# Antibody Fv designs against a carrier domain-containing protein

The target is a carrier domain-containing protein from unclassified Gammaproteobacteria.

Target sequence: MKIEELINLVNATLPEEITISAETDLVDDLGFDSLKYIDLVVMLENEYGIIIAEEKLSKIRTIKHLHEACLELA

Starting Fv, numbered sequentially along each chain: VH: QVQLVESGGGVVQPGRSLRLSCASSGFTIGDRGMHWVRQPPGKGLEWVAFITKDSRNKYYSDSVKGRFTISRDNSKNTVYLQMNSLRAEDTALYYCARYDFDSETGDEETYWGQGTLVTVSS VL: EIVLTQSPSSLSASVQDRVTITCRASQVIFSNLAWFQQKPGKAPKLLIYAADDLQSGVPSRFRGSGSGTDFTLTISSLQPEDFATYYCQQDLGADKTFGGGTKVDIK

Here is the predicted structure of the unmutated complex.
């Protein structure tokens, strides 16, 4: 998964399209609440077969963190 | 070195309004989303509200939706809580809070003010 | 809204006792749980984040564990300064809801 694909996926969850970069914070910039965060994790699994380990999810704040976690398969 | 100071609390009658302020020092408030958390006397902590860095998104607990409005003025390093239609159950010590995350280490920190007391009574 | 249920609401213990406090989330929050300590007249203090990561300066007798919906805070040997109220908080997003708290009193 390329970072641009991840950015598009995240933008699809927002009420309006906004500029997202690798440094964008899911909560402080984008305002993810707990339900939206869960929906994103579920979508990654359903659409891309990506399962992020629970211990890594607690360390994800930015798009870059999320993308790096998506690349760590196995 | 981040310091948060709440103000604007007081005693008011039900149905009235108050505006709380949270002044920040020790660098830039605009670097984080900001929260309000309250604690009724002798009771537990209750998350109240959140605002993103640029004020695009605001969230409220169900207990305050439609009555409270969070806002910020980043040029003044200040966050506000406008509390309308106050009720006795809104009586609490109100904290503003900031949750910091170090993207390199994954370490977390939280910063809280001392709180400002709001008492709603007849 | 995610509800956190803490158990017990209060307990009495002696110095050097092992204390265990539990927190259950109404839905899966992965490992996005924090534990706070609060003493009377003070703001809460972060002890543990990410379920089991100890905050800098917090004594190693504090340990967090769990994931998913069931989480535990353990104090392996209670000290006089540990008599306080403890709160869990879910940290999955902006809506950082708290558990009801556990008051730890001296026996």
């Amino acid at each position: 998964m390329k970072i641009e694909e991840l950015i598009n996926l995240v933008n699809a969850t927002l009420p309006e399209e906004i500029t997202i970069s690798a440094e964008t914070d899911l909560v402080d910039d984008l305002g993810f609440d707990s339900l939206k965060y869960i929906d994103l994790v579920v979508m990654l699994e359903n659409e891309y077969g990506i399962i992020i380990a629970e211990e890594k999810l607690s360390k994800i704040r930015t798009i870059k963190h999320l993308h790096e976690a998506c690349l760590e398969l196995a | 070195q981040v310091q948060l100071v709440e103000s604007g609390g007081g005693v008011v009658q039900p149905g009235r309004s108050l505006r709380l302020s949270c002044a920040s020092s020790g660098f830039t408030i605009g670097d984080r989303g900001m929260h309000w958390v309250r604690q009724p006397p002798g009771k537990g902590l209750e998350w109240v509200a959140f605002i993103t860095k640029d004020s695009r998104n605001k969230y409220y607990s169900d207990s305050v939706k439609g009555r409270f409005t969070i806002s910020r003025d980043n040029s003044k390093n200040t966050v506000y809580l406008q509390m309308n239609s106050l009720r006795a159950e809104d009586t609490a010590l109100y904290y503003c809070a900031r949750y910091d995350f170090d993207s390199e280490t994954g370490d977390e920190e939280t910063y809280w003010g001392q709180g400002t007391l709001v008492t709603v009574s007849s | 809204e995610i509800v956190l249920t803490q158990s017990p609401s209060s307990l009495s213990a002696s110095v050097q006792d092992r204390v265990t406090i539990t927190c259950r989330a109404s839905q899966v929050i992965f490992s996005n749980l924090a534990w706070f300590q609060q003493k009377p007249g003070k703001a809460p203090k972060l002890l543990i984040y990410a379920a089991d990561d100890l905050q800098s300066g917090v004594p190693s007798r504090f340990r967090g564990s769990g994931s998913g919906t069931d989480f535990t805070l353990t104090i392996s040997s209670l000290q006089p300064e540990d008599f306080a109220t403890y709160y869990c908080q879910q940290d999955l997003g902006a809506d950082k809801t708290f558990g009801g708290g556990t008051k730890v009193d001296i026996k």

Nothing here is measured: all structures and effects on binding are computed predictions.

## 1. Heavy 32 and 50

The heavy chain takes R to E at position 32 and F to M at position 50. R32 grazes target D28, and F50 rests against target V27. The predicted interaction suffers, so the start remains the working design.

M50 still meets V27, but E32 puts a negative charge near D28, and target R61 loses its salt bridges to heavy E108 and light D91. Repulsion is a plausible cause, though neither mutation is tested alone.

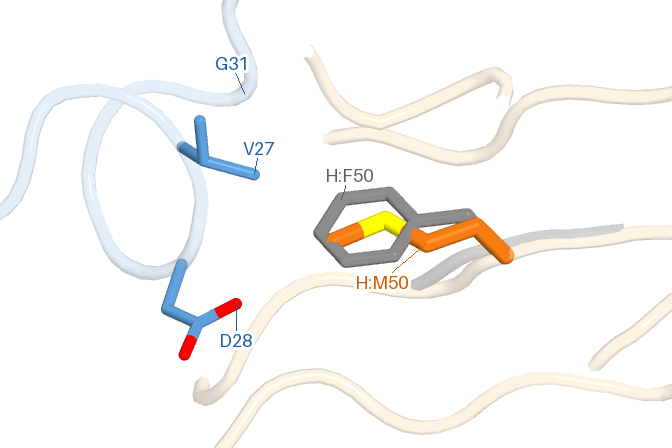
Heavy F to M at position 50 near target V27, D28 and G31, with the old side chain gray, the new one orange and target residues blue. Each close-up shows one of several predicted models, with close polar atoms joined by dashes; some don't hold up in repeat predictions, and the text doesn't count them.

## 2. Heavy 33

The mutation is G to A at heavy position 33, in CDR-H1, where the glycine backbone hydrogen-bonds to target D28. The predicted result is better binding, and this becomes the working design.

A33 now nestles against D28 in place of that bond, and light D91 loses its salt bridge to target R61. The added methyl probably fills a small gap.

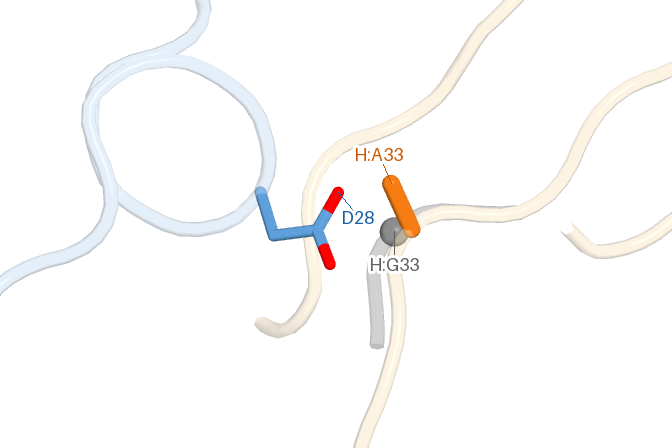
Heavy G to A at position 33, beside target D28.

## 3. Light 27 and 95

The light chain takes Q to W at position 27 and D to S at position 95. Q27 brushes target L35 and I38, while D95 hydrogen-bonds to target S34. The variant is modelled as a severely compromised binder and is dropped.

W27 only skims I38, and S95 holds no lasting contact. Light I2 and F30 also leave target S34 and V41, respectively, and heavy G106 loses its backbone bond to target K59. The damage cannot be assigned to either mutation.

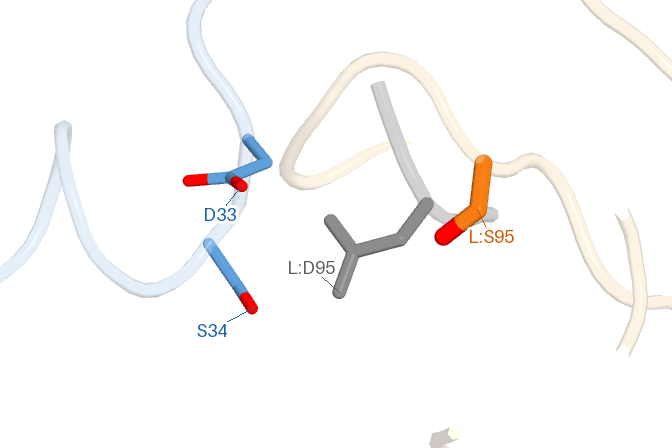
Light D to S at position 95, beside target D33 and S34.

## 4. Heavy 33 and light 94

This design combines A to K at heavy position 33 with A to F at light position 94. A33 touches target D28, and A94 shares a backbone hydrogen bond with target F32. The pair is predicted to hinder binding greatly and is discarded.

The complex cannot be modelled reliably, so there are no new contacts to interpret. Crowding by either larger side chain is one possibility.

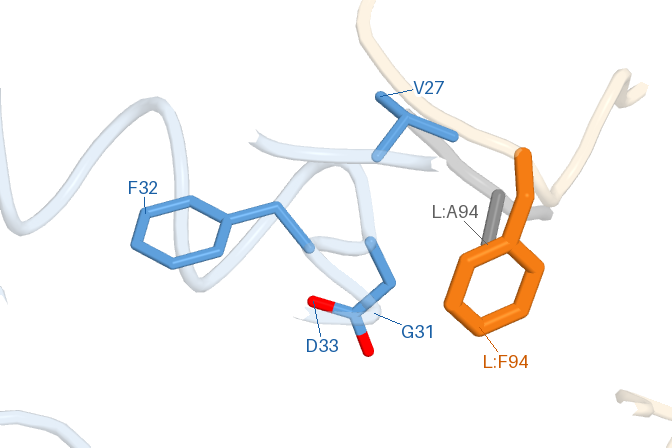
Light A to F at position 94, near target V27, G31, F32 and D33.

## 5. Light 30 and 92

The light chain takes F to S at position 30 and L to P at position 92. F30 lies against target V41, E54 and L57, and L92 against target S34, Y37 and I38. The mutations have about no effect on predicted binding and are not kept.

S30 makes only glancing contacts, while P92 meets target S58 and R61, and light Q90 gains a hydrogen bond to S34. These gains may offset the lost hydrophobic packing.

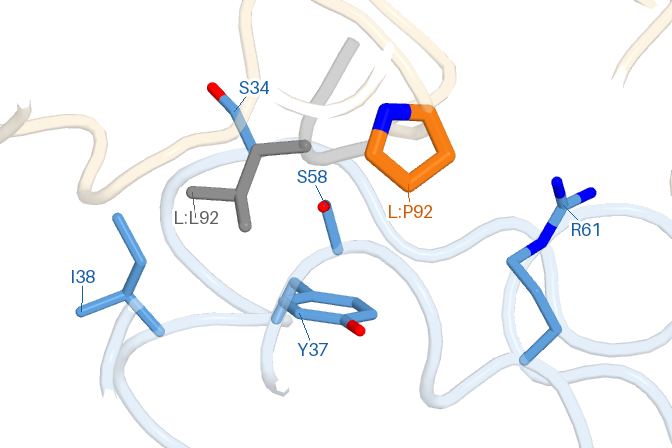
Light L to P at position 92, with target S34, Y37, I38, S58 and R61.

## 6. Heavy 50 and 59

In CDR-H2, the heavy chain takes F to Y at position 50 and Y to E at position 59. F50 contacts target V27 and G31; Y59 covers target G31 and D33 and hydrogen-bonds to the G31 backbone. The computed interaction suffers, and the working design stands.

Y50 takes over the bond to G31 but leaves V27, and E59 finds no steady partner. The replacement bond apparently cannot make up for the missing aromatic packing.

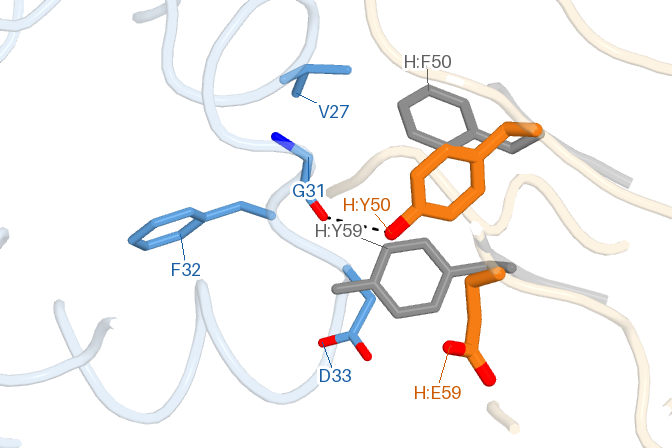
Heavy F to Y at position 50 and Y to E at position 59, with target V27, G31, F32 and D33.

## 7. Light 95

The mutation is D to N at light position 95, in CDR-L3, where D95 touches target S34 and hydrogen-bonds to its backbone and side chain. Adopting it would bring a predicted loss of binding, so D95 stays.

N95 keeps the hydrogen bonds but sits less snugly on S34, and light F30 shifts from target V41 to I38. These small changes do not clearly explain the loss.

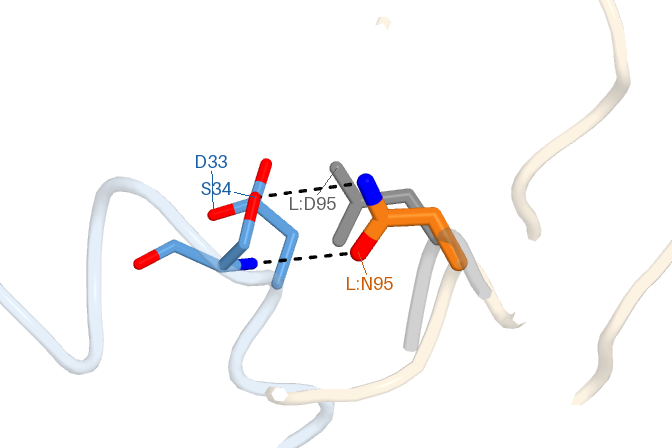
Light D to N at position 95, beside target D33 and S34.

## 8. Heavy 57 and light 31

This design combines N to V at heavy position 57 with S to L at light position 31. N57 rests on target G31, and S31 grazes target E54, E55 and S58. The variant is modelled as an improved binder and becomes the working design.

V57 keeps the G31 contact, and L31 settles against E54 and E55, although light S67 loses its bond to E54 and light F30 leaves target V41. Leucine may suit the aliphatic stems of these helical glutamates, but either mutation could supply the gain.

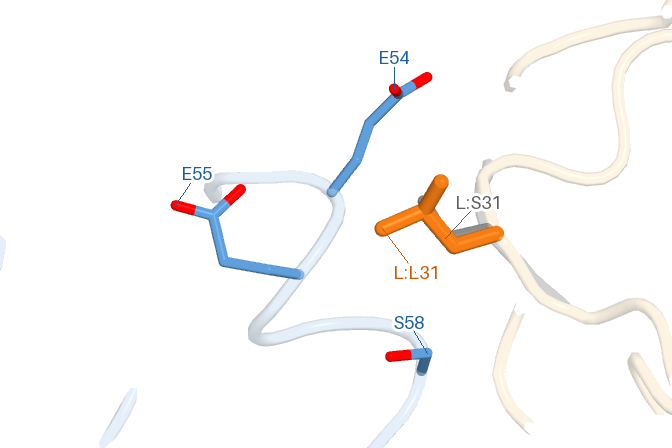
Light S to L at position 31, with target E54, E55 and S58.

## 9. Light 95

The mutation is D to H at light position 95, where aspartate contacts target D33 and S34 and hydrogen-bonds to the latter. It is predicted to be roughly binding-neutral and is not carried forward.

H95 merely brushes D33, so the bonds to S34 seem dispensable. Removing a negative charge near D33 might compensate, but asparagine also removes it and fares worse, leaving the result unexplained.

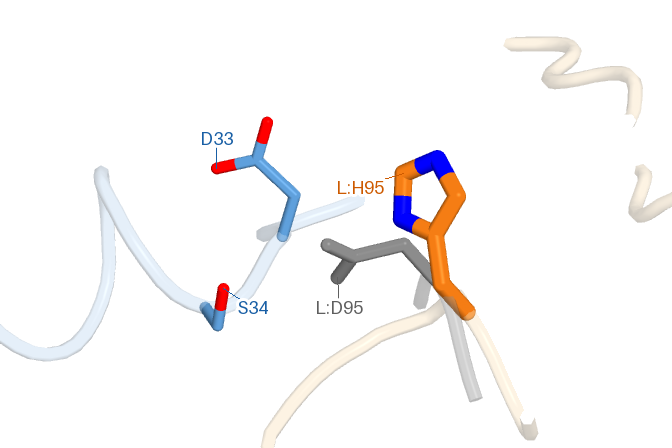
Light D to H at position 95, beside target D33 and S34.

## 10. Heavy 53

The mutation is K to P at heavy position 53. K53 lies along target D28 and D29, bonding backbone to backbone with D28 and forming a salt bridge with D29. The change impairs predicted binding and is dropped.

P53 scarcely reaches either aspartate, and heavy T52 also leaves D28. Proline has neither a backbone NH nor a positive charge, which likely makes it a poor partner for this acidic loop.

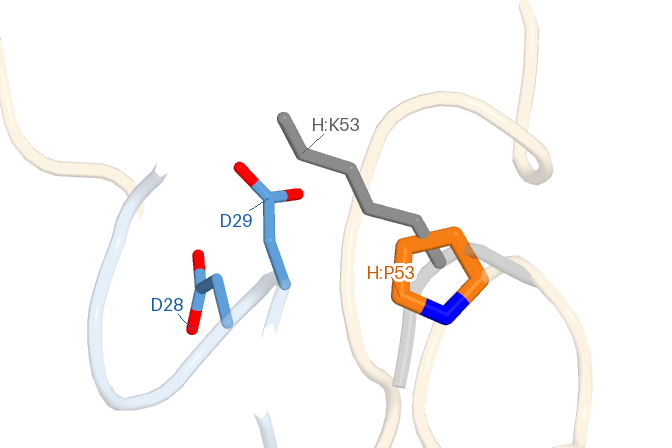
Heavy K to P at position 53, beside target D28 and D29.

## 11. Heavy 33

The mutation is A to Y at heavy position 33, where alanine sits against target D28. The predicted interaction suffers badly, and A33 stays.

Y33 reaches target V27 as well as D28, but heavy K53 loses its backbone bond and packing with D28, and heavy R56 leaves target I18. The ring probably wedges the target loop away from CDR-H2.

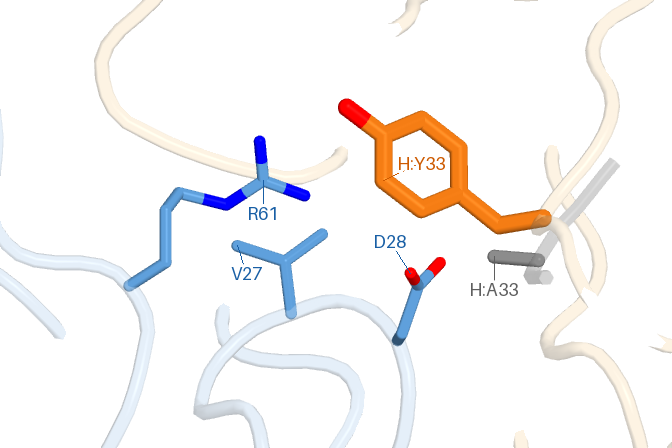
Heavy A to Y at position 33, with target V27, D28 and R61.

## 12. Light 30 and 31

The light chain takes F to Y at position 30 and L to S at position 31. F30 contacts target E54 and L57, and L31 contacts target E54 and E55. The expected result is essentially no change in binding, and the working design stands.

Y30 extends to target Y37 and V41, while S31 only skims the surface. A gain at one position may cancel a loss at the other.

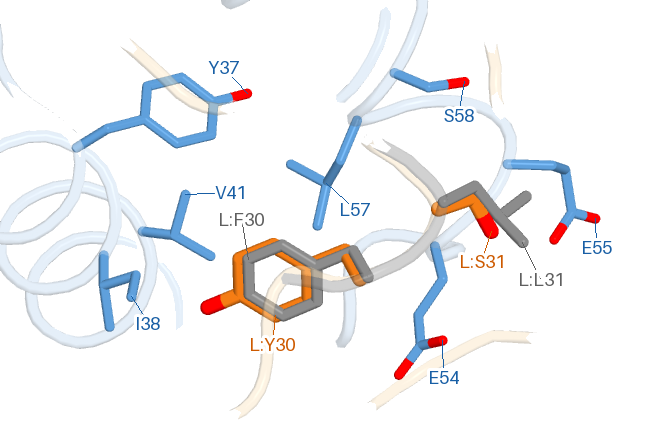
Light F to Y at position 30 and L to S at position 31, with target residues including Y37, V41, E54, E55 and L57.

## 13. Heavy 56 and light 32

This design combines R to W at heavy position 56 with N to F at light position 32. R56 leans on target I18 and hydrogen-bonds to the target D29 backbone; N32 touches target S58. The variant is modelled as a compromised binder and is discarded.

W56 spreads over target L14, E16, I18 and L30 and bonds to E16, while light F32 adds target Y37 and L57. However, the D29 bond disappears, as does the one from heavy S103 to target H65. Those losses may outweigh the broader packing.

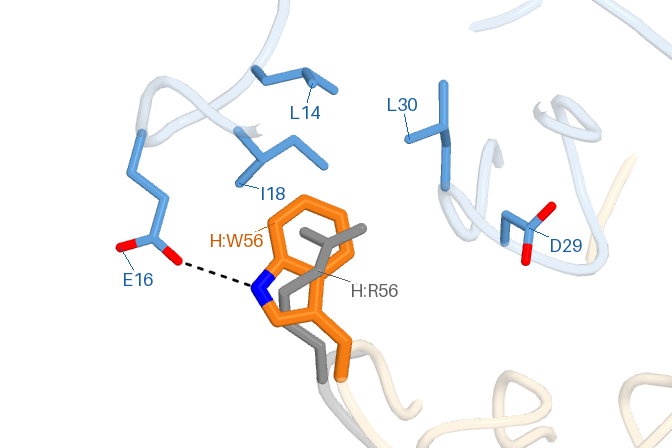
Heavy R to W at position 56, with target L14, E16, I18, D29 and L30.

## 14. Heavy 32 and light 31

This design combines R to K at heavy position 32 with L to S at light position 31. R32 grazes target D28, and L31 rests on target E54 and E55. The pair is predicted to hinder binding and is not kept.

K32 gains a salt bridge to D28, and light S67 regains its bond to E54, but S31 makes only faint contact and heavy R56 leaves target I18. The lost packing perhaps matters more than the polar gains.

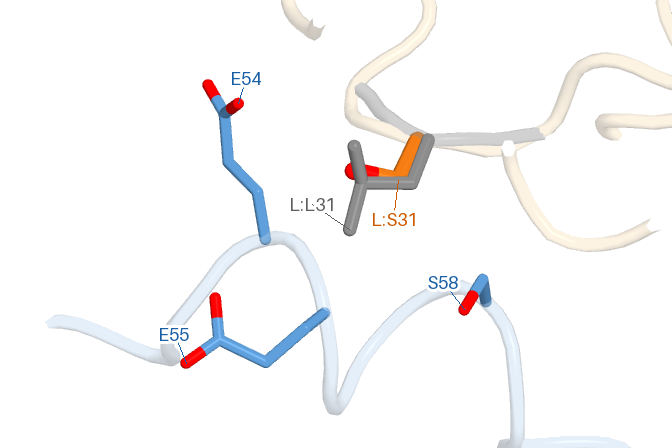
Light L to S at position 31, with target E54, E55 and S58.

## 15. Heavy 56 and light 94

This design combines R to H at heavy position 56 with A to I at light position 94. R56 contacts target I18 and the D29 backbone, and A94 bonds backbone to backbone with target F32. The mutations sharply impair predicted binding and are dropped.

H56 only brushes target E16. I94 keeps the backbone bond and presses on target G31, F32 and D33, but heavy K53 and Y59 lose their bonds to target D28 and G31. Bulk at light 94 may displace this loop, consistent with design 4, though losing R56 could also contribute.

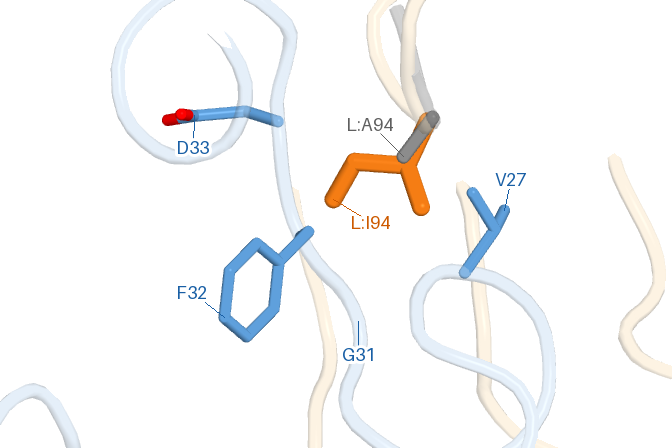
Light A to I at position 94, near target V27, G31, F32 and D33.

## 16. Heavy 33

The mutation is A to R at heavy position 33, where alanine contacts target D28. The computed interaction suffers greatly, and the working design is unchanged.

R33 touches target V27 and forms a salt bridge with D28, but approaches positively charged target R61. Heavy K53 again loses its hold on D28. Since neutral tyrosine does the same, size is the likelier problem.

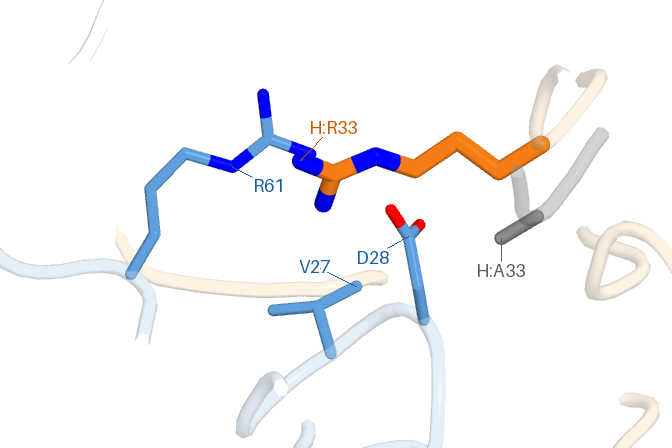
Heavy A to R at position 33, with target V27, D28 and R61.

## Final design

Design 8 is the best overall, carrying G to A at heavy position 33, N to V at heavy position 57 and S to L at light position 31. It is predicted to bind far better than the start, with a confidently modelled interface.

Final sequence: VH: QVQLVESGGGVVQPGRSLRLSCASSGFTIGDRAMHWVRQPPGKGLEWVAFITKDSRVKYYSDSVKGRFTISRDNSKNTVYLQMNSLRAEDTALYYCARYDFDSETGDEETYWGQGTLVTVSS VL: EIVLTQSPSSLSASVQDRVTITCRASQVIFLNLAWFQQKPGKAPKLLIYAADDLQSGVPSRFRGSGSGTDFTLTISSLQPEDFATYYCQQDLGADKTFGGGTKVDIK

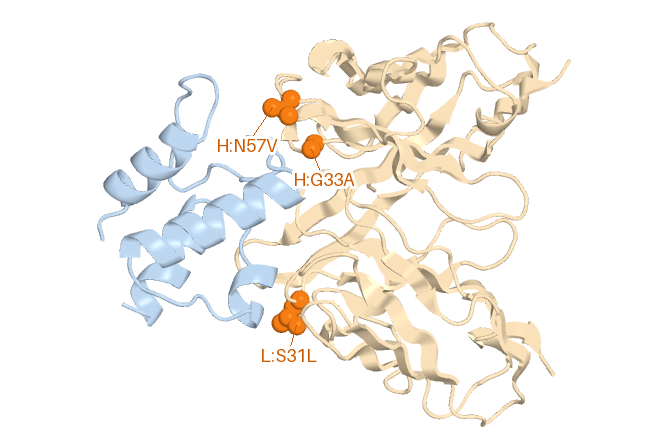
The final complex, with the target pale blue, the binder pale orange and side chains that differ from the start as orange spheres.

## What this target wants

At the acidic target loop from V27 to D33, the predictions favor a close fit that preserves backbone hydrogen bonds. On the heavy chain, that means alanine at 33 and lysine at 53. Evidence from paired mutations also supports keeping heavy F50, R56 and Y59, and a small residue at light 94.

Along the target helices, they favor leucine at light 31, whose gain comes only together with valine at heavy 57, over the loop. Light F30 and L92 supply hydrophobic contact but tolerate joint replacement, and light 95 does better with aspartate or histidine than asparagine. Heavy F101 and S103 and light D53 hold the target's K59, R61 and H65 patch, though alternatives there are untested.

The predictions disfavor bulk at heavy 33, proline at heavy 53 and, less certainly, bulk at light 94 or new acidic residues at heavy 32 and 59. Extra packing or a new salt bridge does not appear to repay loosening CDR-H2 from the target loop.